# Fitting a helical minibinder to a YlbF family regulator

How do you cover a protein surface where greasy side chains sit among acids and amides? Burying the hydrocarbon is favorable, but each polar group that loses its water needs a new partner. That was the problem posed by a mostly helical site on a YlbF family regulator from Candidatus Glassbacteria. Every structure and outcome I describe was computed, and none was measured.

The target sequence: MDVDSSARELGRLIAQTPEYKYYSQCAKDVDQDEETSRLLQNLKACEQEVMEAQKQGRDISEEMKAAYTRQLQEVQGKSMIKALIASQENYLKLMDKVNQRISEGIRDGAQSRIITNF

The starting minibinder, 75 residues long: SDEFDAIMRLRQQLDEVEDMIADGEPFDDVIAAFDALERRADELERAGISEQTVRIARELGIRPLRQNFIAANNQ

Modelled complex:
Amino acid sequence: MDVDSSARELGRLIAQTPEYKYYSQCAKDVDQDEETSRLLQNLKACEQEVMEAQKQGRDISEEMKAAYTRQLQEVQGKSMIKALIASQENYLKLMDKVNQRISEGIRDGAQSRIITNF
Amino acid sequence: SDEFDAIMRLRQQLDEVEDMIADGEPFDDVIAAFDALERRADELERAGISEQTVRIARELGIRPLRQNFIAANNQ
């Protein structure tokens, strides 16, 4: 088994983990939920309006800041968003562990050759 | 406030990384830009910027875009 085939098999195993499946489902749920998707789009639109005003040297009104804060709080309070964020964090922890195991394997393989040479 | 401006600048930097990807910038340059975004997010948290605000930017912006970029560039 070569490195390429082993890497593809690892990818298939990662896709079958609870972490990947749950993250993938949470992302899909947010994308398919019109209310939640609209909240995220509204937040992004507000952010872009602020950034455009800053680029043009216009003042950011207290009303605009308050609108951004309200939309951010709505997004932060949405249970689907909380689930997505938590699932993303768990999936990234899995990937950190996978990377650590790969690094350990490289080290073990190189060390084994050195120790057992001859 | 200065805190609000700092968060908006982080969001602007993320948009700039999206532009780098769309423009086909080199893989290493895009990865370095993602690393810079993570360091900026860490700096904002240490500066006392709202933890939830930074967490939203990180987990809904920076990290998903990075994952998609790496996956798309796995040739």

Two binder helices made the contacts. On helix 1, Phe4 and Met8 lay against the target's Val50 and Tyr68, while Arg11 paired with target Glu47. Helix 3 ran along the target from Leu72 to Leu92. Each mutant was compared with the current lead, meaning the best design up to that point.

## Helix 3 and the surface around target Gln88

It was through Q52E+A57I+Q67M that the binder was modified, and its predicted affinity fell. In the starting binder, Gln52 touched target Gln76, Gln67 grazed target Tyr23 and Leu92, and Ala57 had no lasting contact. The mutant could not be placed reliably, so its contacts offered no explanation.

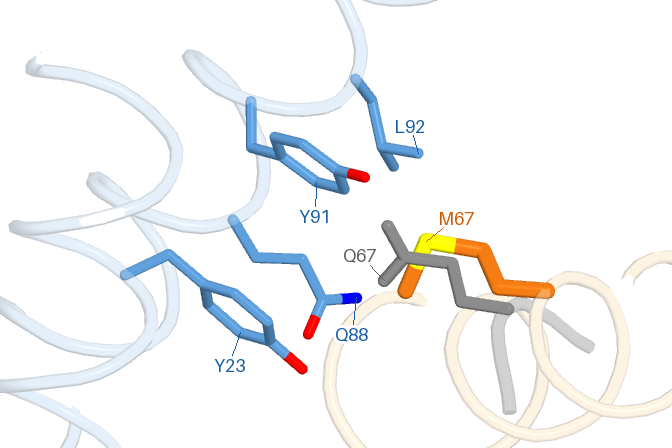
Q67M near target Tyr23, Gln88, Tyr91 and Leu92, with the old side chain gray, the new one orange and target residues blue. Dashes in these pictures mark polar contacts in a single prediction; only those that persist from model to model count as bonds in the text.

The modelled interaction between the target and the E59R mutant suffered. Binder Glu59 had rested on target Ile85 and Glu89, putting two acids close together. You might expect a positive charge to help, but arginine gave no dependable pose, suggesting that charge alone did not govern this position.

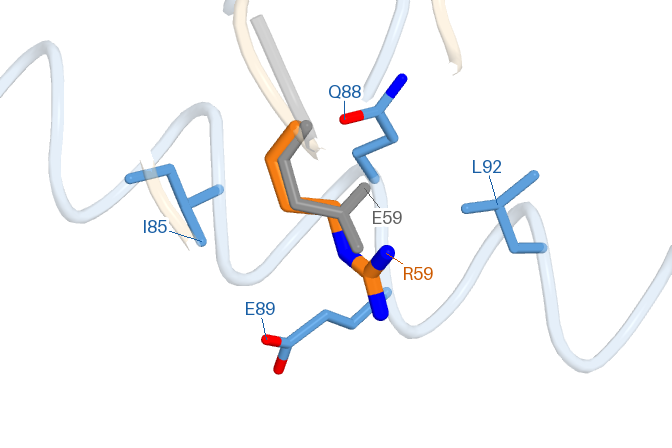
E59R beside target Ile85, Gln88, Glu89 and Leu92.

When R11N+R55W+R63I+Q67W was applied, predicted binding went down. Binder Arg11 and Arg55 had formed salt bridges with target Glu47 and Glu89, and binder Arg63 had touched target Leu92. Neutral replacements plausibly cost that electrostatic attraction, although the pose was uncertain and no mutation was isolated. The starting design remained the lead.

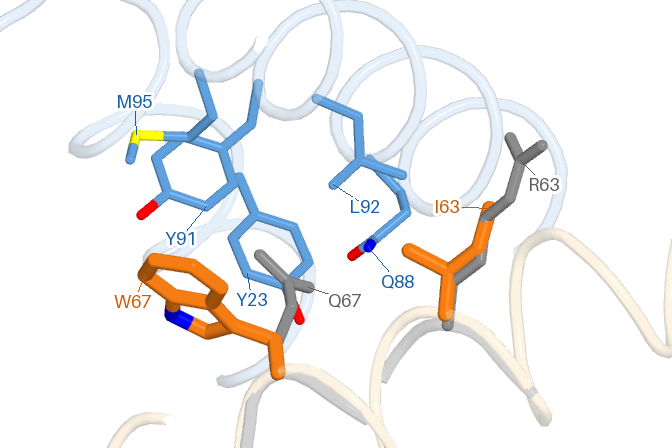
Q67W and R63I, laid onto the earlier design's pose, near target Tyr23, Gln88, Tyr91 and Leu92.

I'd call Q52E+I56L+Q67M a predicted winner for binding, and it became the current lead. Binder Glu52 stayed against target Gln76, while Leu56 met the target's Leu72, Val75 and Gln76. Where glutamine had only brushed the surface, binder Met67 settled against target Tyr23, Gln88, Tyr91 and Leu92, reasonable company for a flexible, nonpolar chain. Q52E and Q67M had already appeared in a losing combination, so the differences at positions 56 and 57 seemed to matter.

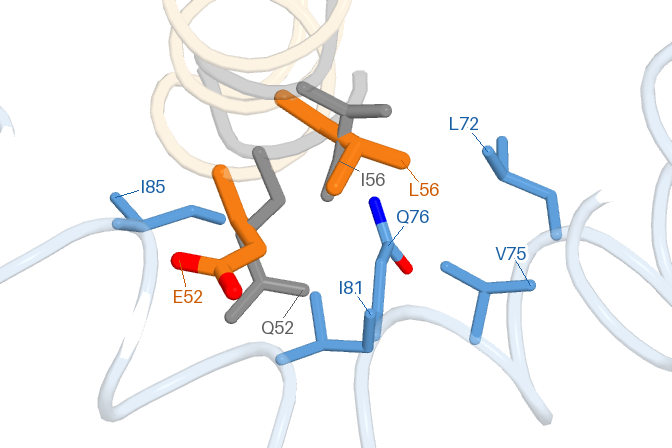
I56L and Q52E near target Leu72, Val75, Gln76 and Ile85.

The computed effect of E59G on binding was strongly favorable, and it was carried forward. Glycine gave up a side-chain hydrogen bond to target Gln88 but kept the backbone one, and the repulsion with target Glu89 disappeared. Binder Arg55, Leu60 and Arg63 gained contacts with target Glu89, Leu40 and Gln88, respectively. Since arginine had done poorly here, I inferred that making room mattered alongside removing the acid.

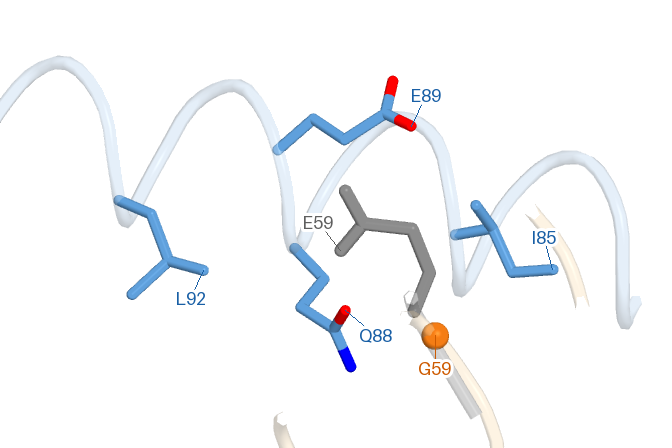
E59G facing target Ile85, Gln88, Glu89 and Leu92.

The binder was modified through Q12S+E52T+L56W+R63H, and its expected affinity fell. Its Trp56 reached target Ile81 and Lys82 but left Leu72. Binder Thr52 lost target Gln76, His63 lost target Gln88, and position 12 stayed marginal. The bulky indole may have fitted poorly, or the shorter neighbors may have surrendered too much.

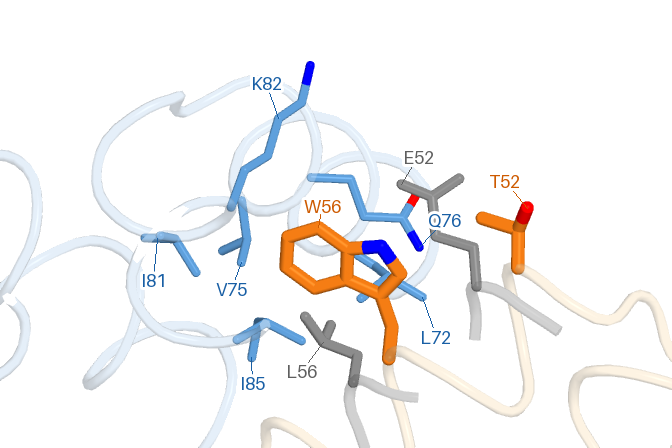
L56W and E52T near target Leu72, Val75, Gln76, Ile81 and Lys82.

## The two contact helices and their flanks

The predicted interaction between the target and the M8F+D15S+V54I+I70E mutant was essentially unaffected, so the lead stood. On helix 1, Phe8 kept target Val50 and traded Tyr68 for Met51, while binder Phe4 lost target Val50 and Ile60. Gains and losses may have cancelled. Binder Ser15 still touched target Met51, and positions 54 and 70 had no steady partner.

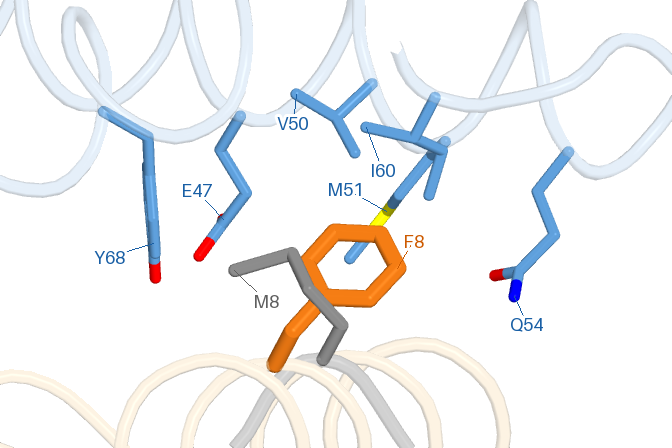
M8F among target Val50, Met51, Gln54, Ile60 and Tyr68.

With R58V applied to helix 3, computed binding went down sharply. Binder Arg58 had hardly touched target Gln88, yet its replacement cost both the Gly59 hydrogen bond and the Arg63 contact to that residue. Binder Leu60 also left target Leu40. Valine branches next to the backbone and favors helices less than arginine does, so it may have disturbed this whole stretch.

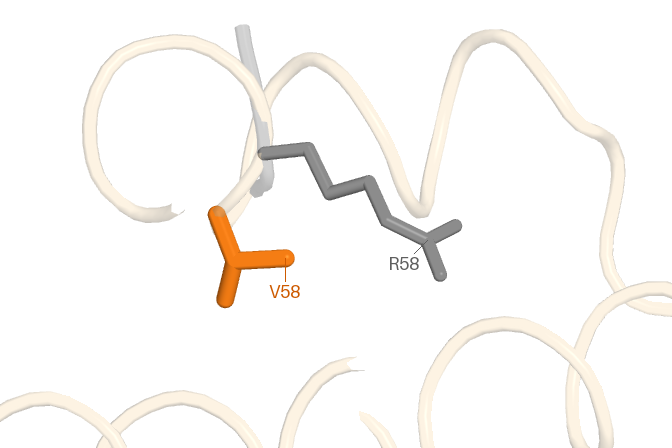
R58V, with no target residue close enough to be drawn.

I'd call L60M neutral for predicted binding, and it was not kept. Like leucine, methionine at this helix 3 position touched target Leu40 and Ile81, and it added Leu84 and Ile85. Binder Arg55 and Leu56 lost packing against target Glu89 and Gln76, however, perhaps offsetting the wider hydrophobic reach.

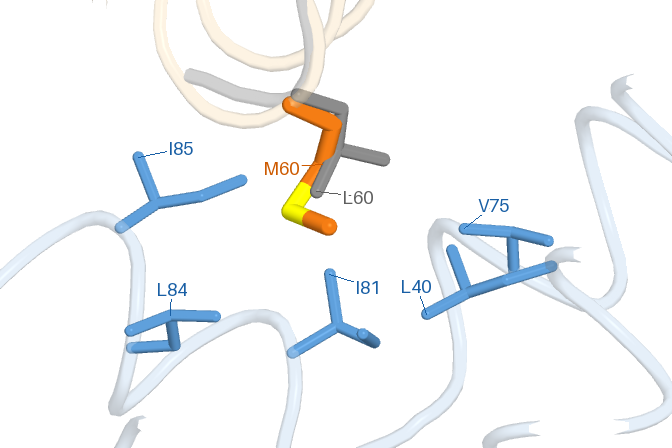
L60M among target Leu40, Val75, Ile81, Leu84 and Ile85.

The modelled effect of I7A+M8F+R9A+A57I on binding was favorable, making this mutant the current lead. Binder Ala7 sat against target Tyr68, which isoleucine had only skimmed, and Phe8 spread across the target's Val50, Met51, Gln54 and Ile60. Binder Glu3 gained target Thr69 and a hydrogen bond to Gln73, while positions 9 and 57 stayed out of contact. M8F had been part of a neutral combination earlier, so perhaps a smaller neighbor let the ring seat better, though no single mutation could take the credit.

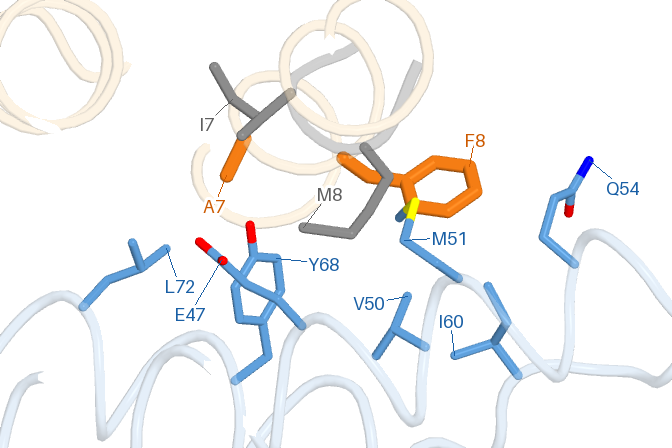
M8F and I7A near target Val50, Met51, Gln54, Ile60 and Tyr68.

## The arginines and the hydrophobic patches

It was through R11Y that helix 1 was modified, and predicted affinity fell. Binder Arg11 had touched target Met51 and formed a salt bridge with Glu47. Tyrosine hydrogen-bonded to that acid and reached target Tyr68, while binder Glu3 lost its contacts. A neutral hydroxyl was probably a poor substitute for a positive charge.

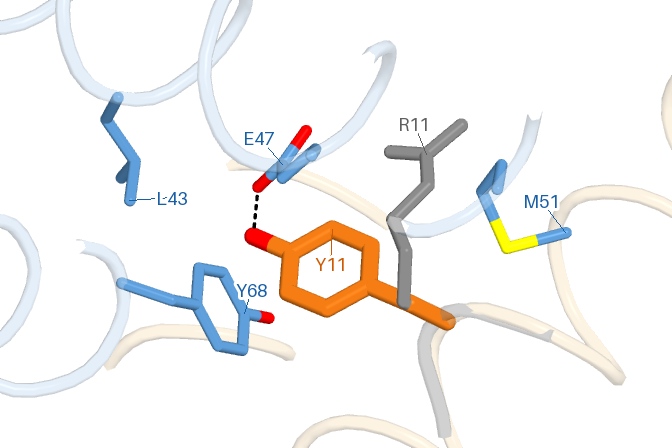
R11Y beside target Leu43, Glu47, Met51 and Tyr68.

The computed interaction between the target and the D15E+E52K+L60A mutant suffered badly. Binder Glu15 kept target Met51, but Lys52 retained only a glancing contact with target Gln76. Binder Ala60 lost leucine's light touches on target Leu40, Val75, Ile81 and Leu84. An underfilled hydrophobic patch and the charge reversal were both plausible causes.

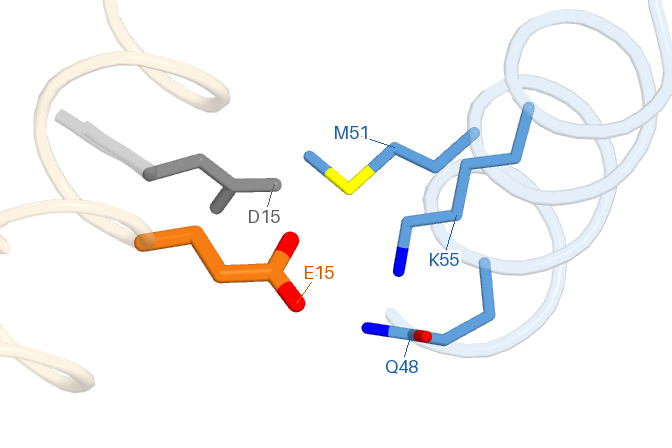
D15E near target Gln48, Met51 and Lys55.

When F4M+F8N+L56Y+R63S was applied, expected binding went down steeply, and the binder adopted a different pose. Its residues 4 and 8 left the patch around target Val50 and Ile60 for the neighborhood of Met95. Binder Tyr56 landed on target Ala27 and Leu84, and Ser63 on target Glu47, with arginine's bridge to Glu89 gone. Removing both aromatic rings while altering helix 3 may have erased what specified the orientation.

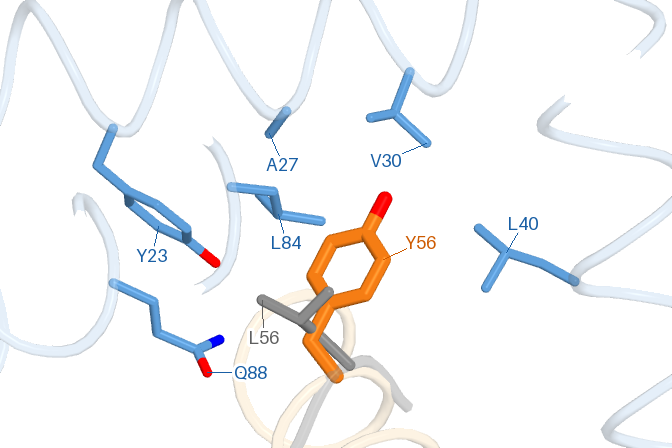
L56Y, with the old binder laid onto the new pose, near target Tyr23, Ala27, Leu84 and Gln88.

I'd call F4Y+E52K+R55T+R63Q a heavy loser for predicted binding. Binder Arg55 and Arg63 had both formed salt bridges to target Glu89, and both bridges vanished, although Gln63 hydrogen-bonded to target Gln88. Neither Tyr4 nor Phe8 of the binder held target Ile60, while Lys52 still touched target Gln76. I suspected the lost charge pairs, but could not separate them from the other changes.

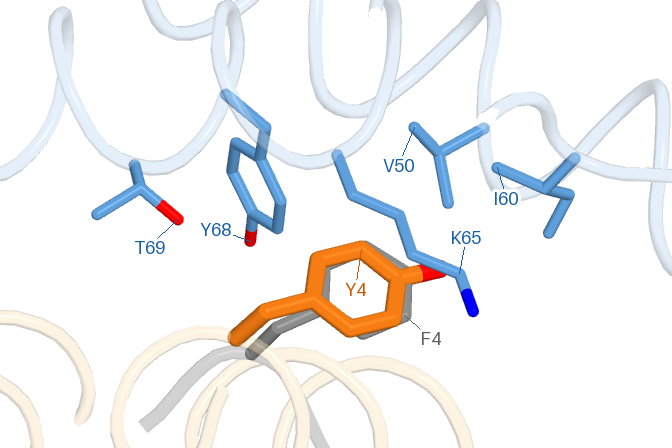
F4Y among target Val50, Ile60, Lys65, Tyr68 and Thr69.

## The rim and the supporting scaffold

The predicted effect of R46A on binding was neutral, and the lead was unchanged. This position lay on binder helix 2, where neither side chain made steady contact with the target.

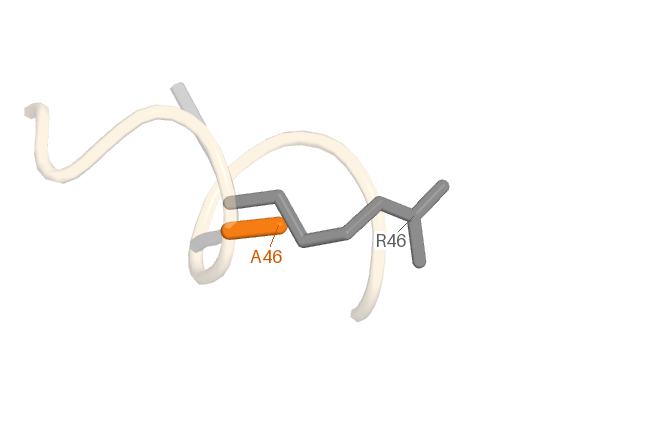
R46A, with no target residue near enough to be drawn.

The binder was modified through E3L+D15S+L65S, and its computed affinity held about steady. Its Leu3 could not keep glutamate's hydrogen bond to target Gln73, Ser15 only brushed target Met51 and Lys55, and position 65 remained out of contact. Binder Gln12 picked up target Met51. These rim contacts looked exchangeable, and the mutations were not retained.

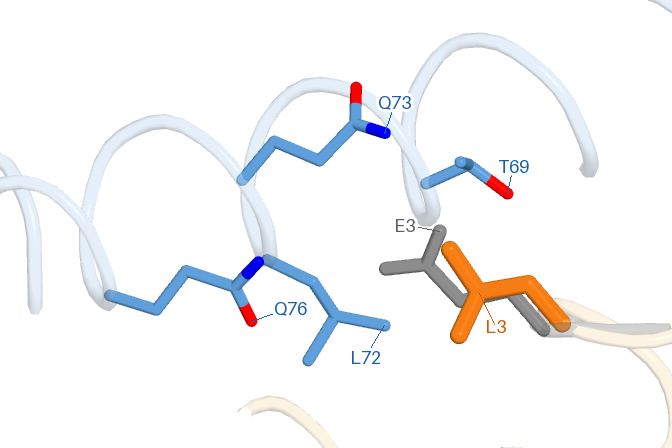
E3L near target Thr69, Leu72, Gln73 and Gln76.

With R58I applied, modelled binding went down markedly. Isoleucine grazed target Gln88 just as arginine had, while binder Arg11 and Arg55 lost packing on target Glu47 and Ile85, and other contacts appeared. Those shifts hardly explained so large a drop. Isoleucine shares valine's branching, so either that shape or the loss of arginine may have unsettled helix 3.

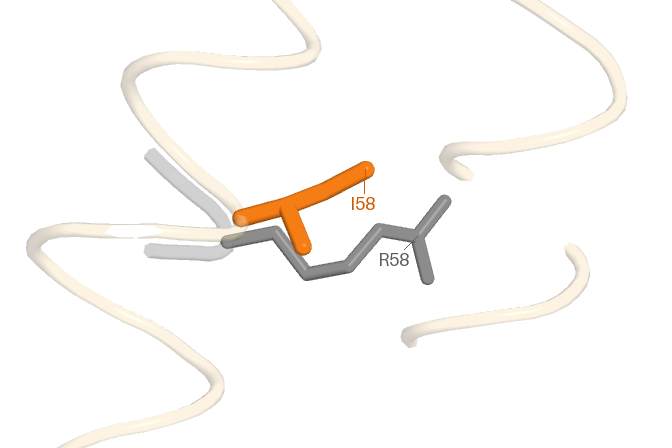
R58I, with no target residue within drawing range.

The expected interaction between the target and the D15S mutant was practically unaffected. Binder Asp15 had leaned on target Met51, and serine let go. A carboxylate offers little to a methionine, which may be why the loss went unnoticed.

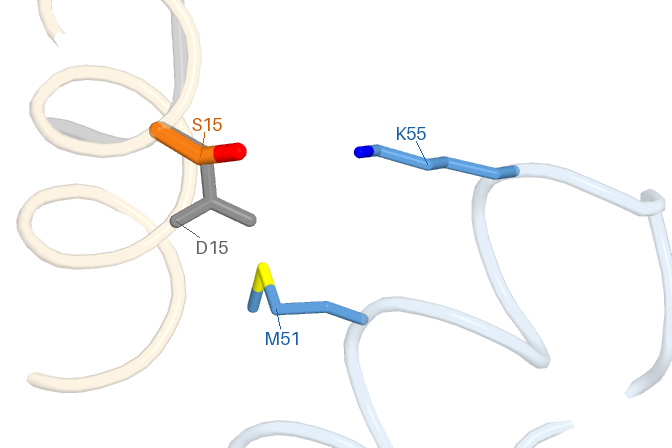
D15S near target Met51 and Lys55.

## The interface as a whole

The best design combined Q52E+I56L+Q67M, E59G and I7A+M8F+R9A+A57I. It was predicted to bind far better than the start, with a confidently modelled interface.

Its sequence: SDEFDAAFALRQQLDEVEDMIADGEPFDDVIAAFDALERRADELERAGISEETVRLIRGLGIRPLRMNFIAANNQ

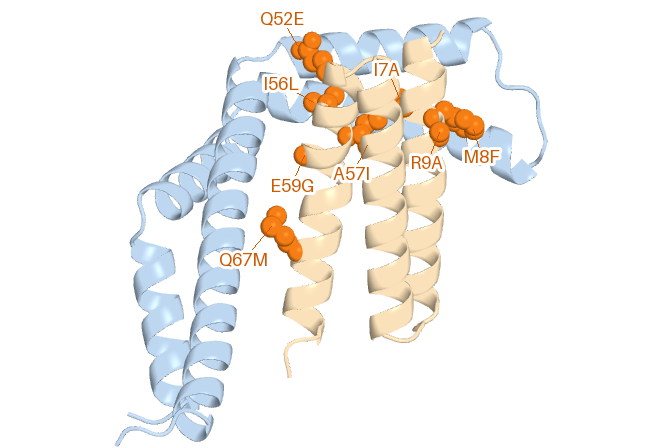
The final complex, with the target pale blue, the binder pale orange and side chains that differ from the start as orange spheres.

So what did this target want? On binder helix 1, the predictions favored phenylalanines at 4 and 8 over target Val50 and Ile60, accompanied by a small residue at 7, and an arginine at 11 for target Glu47. On helix 3, they favored leucine at 56 against target Leu72 and Val75, glycine at 59 with its backbone bonded to target Gln88, and arginines at 55 and 63 for target Glu89. Leucine or methionine served at 60, and Arg58 was worth keeping despite its scant contact. Binder positions 3, 15 and 46 tolerated the changes tried.

Single mutations argued against tyrosine at 11, valine or isoleucine at 58, and glutamate or arginine at 59. With less certainty, because the mutations came in groups, the predictions also disfavored lysine at 52, large aromatics at 56, alanine at 60, and stripping away the phenylalanines or the arginines that faced the target's acids.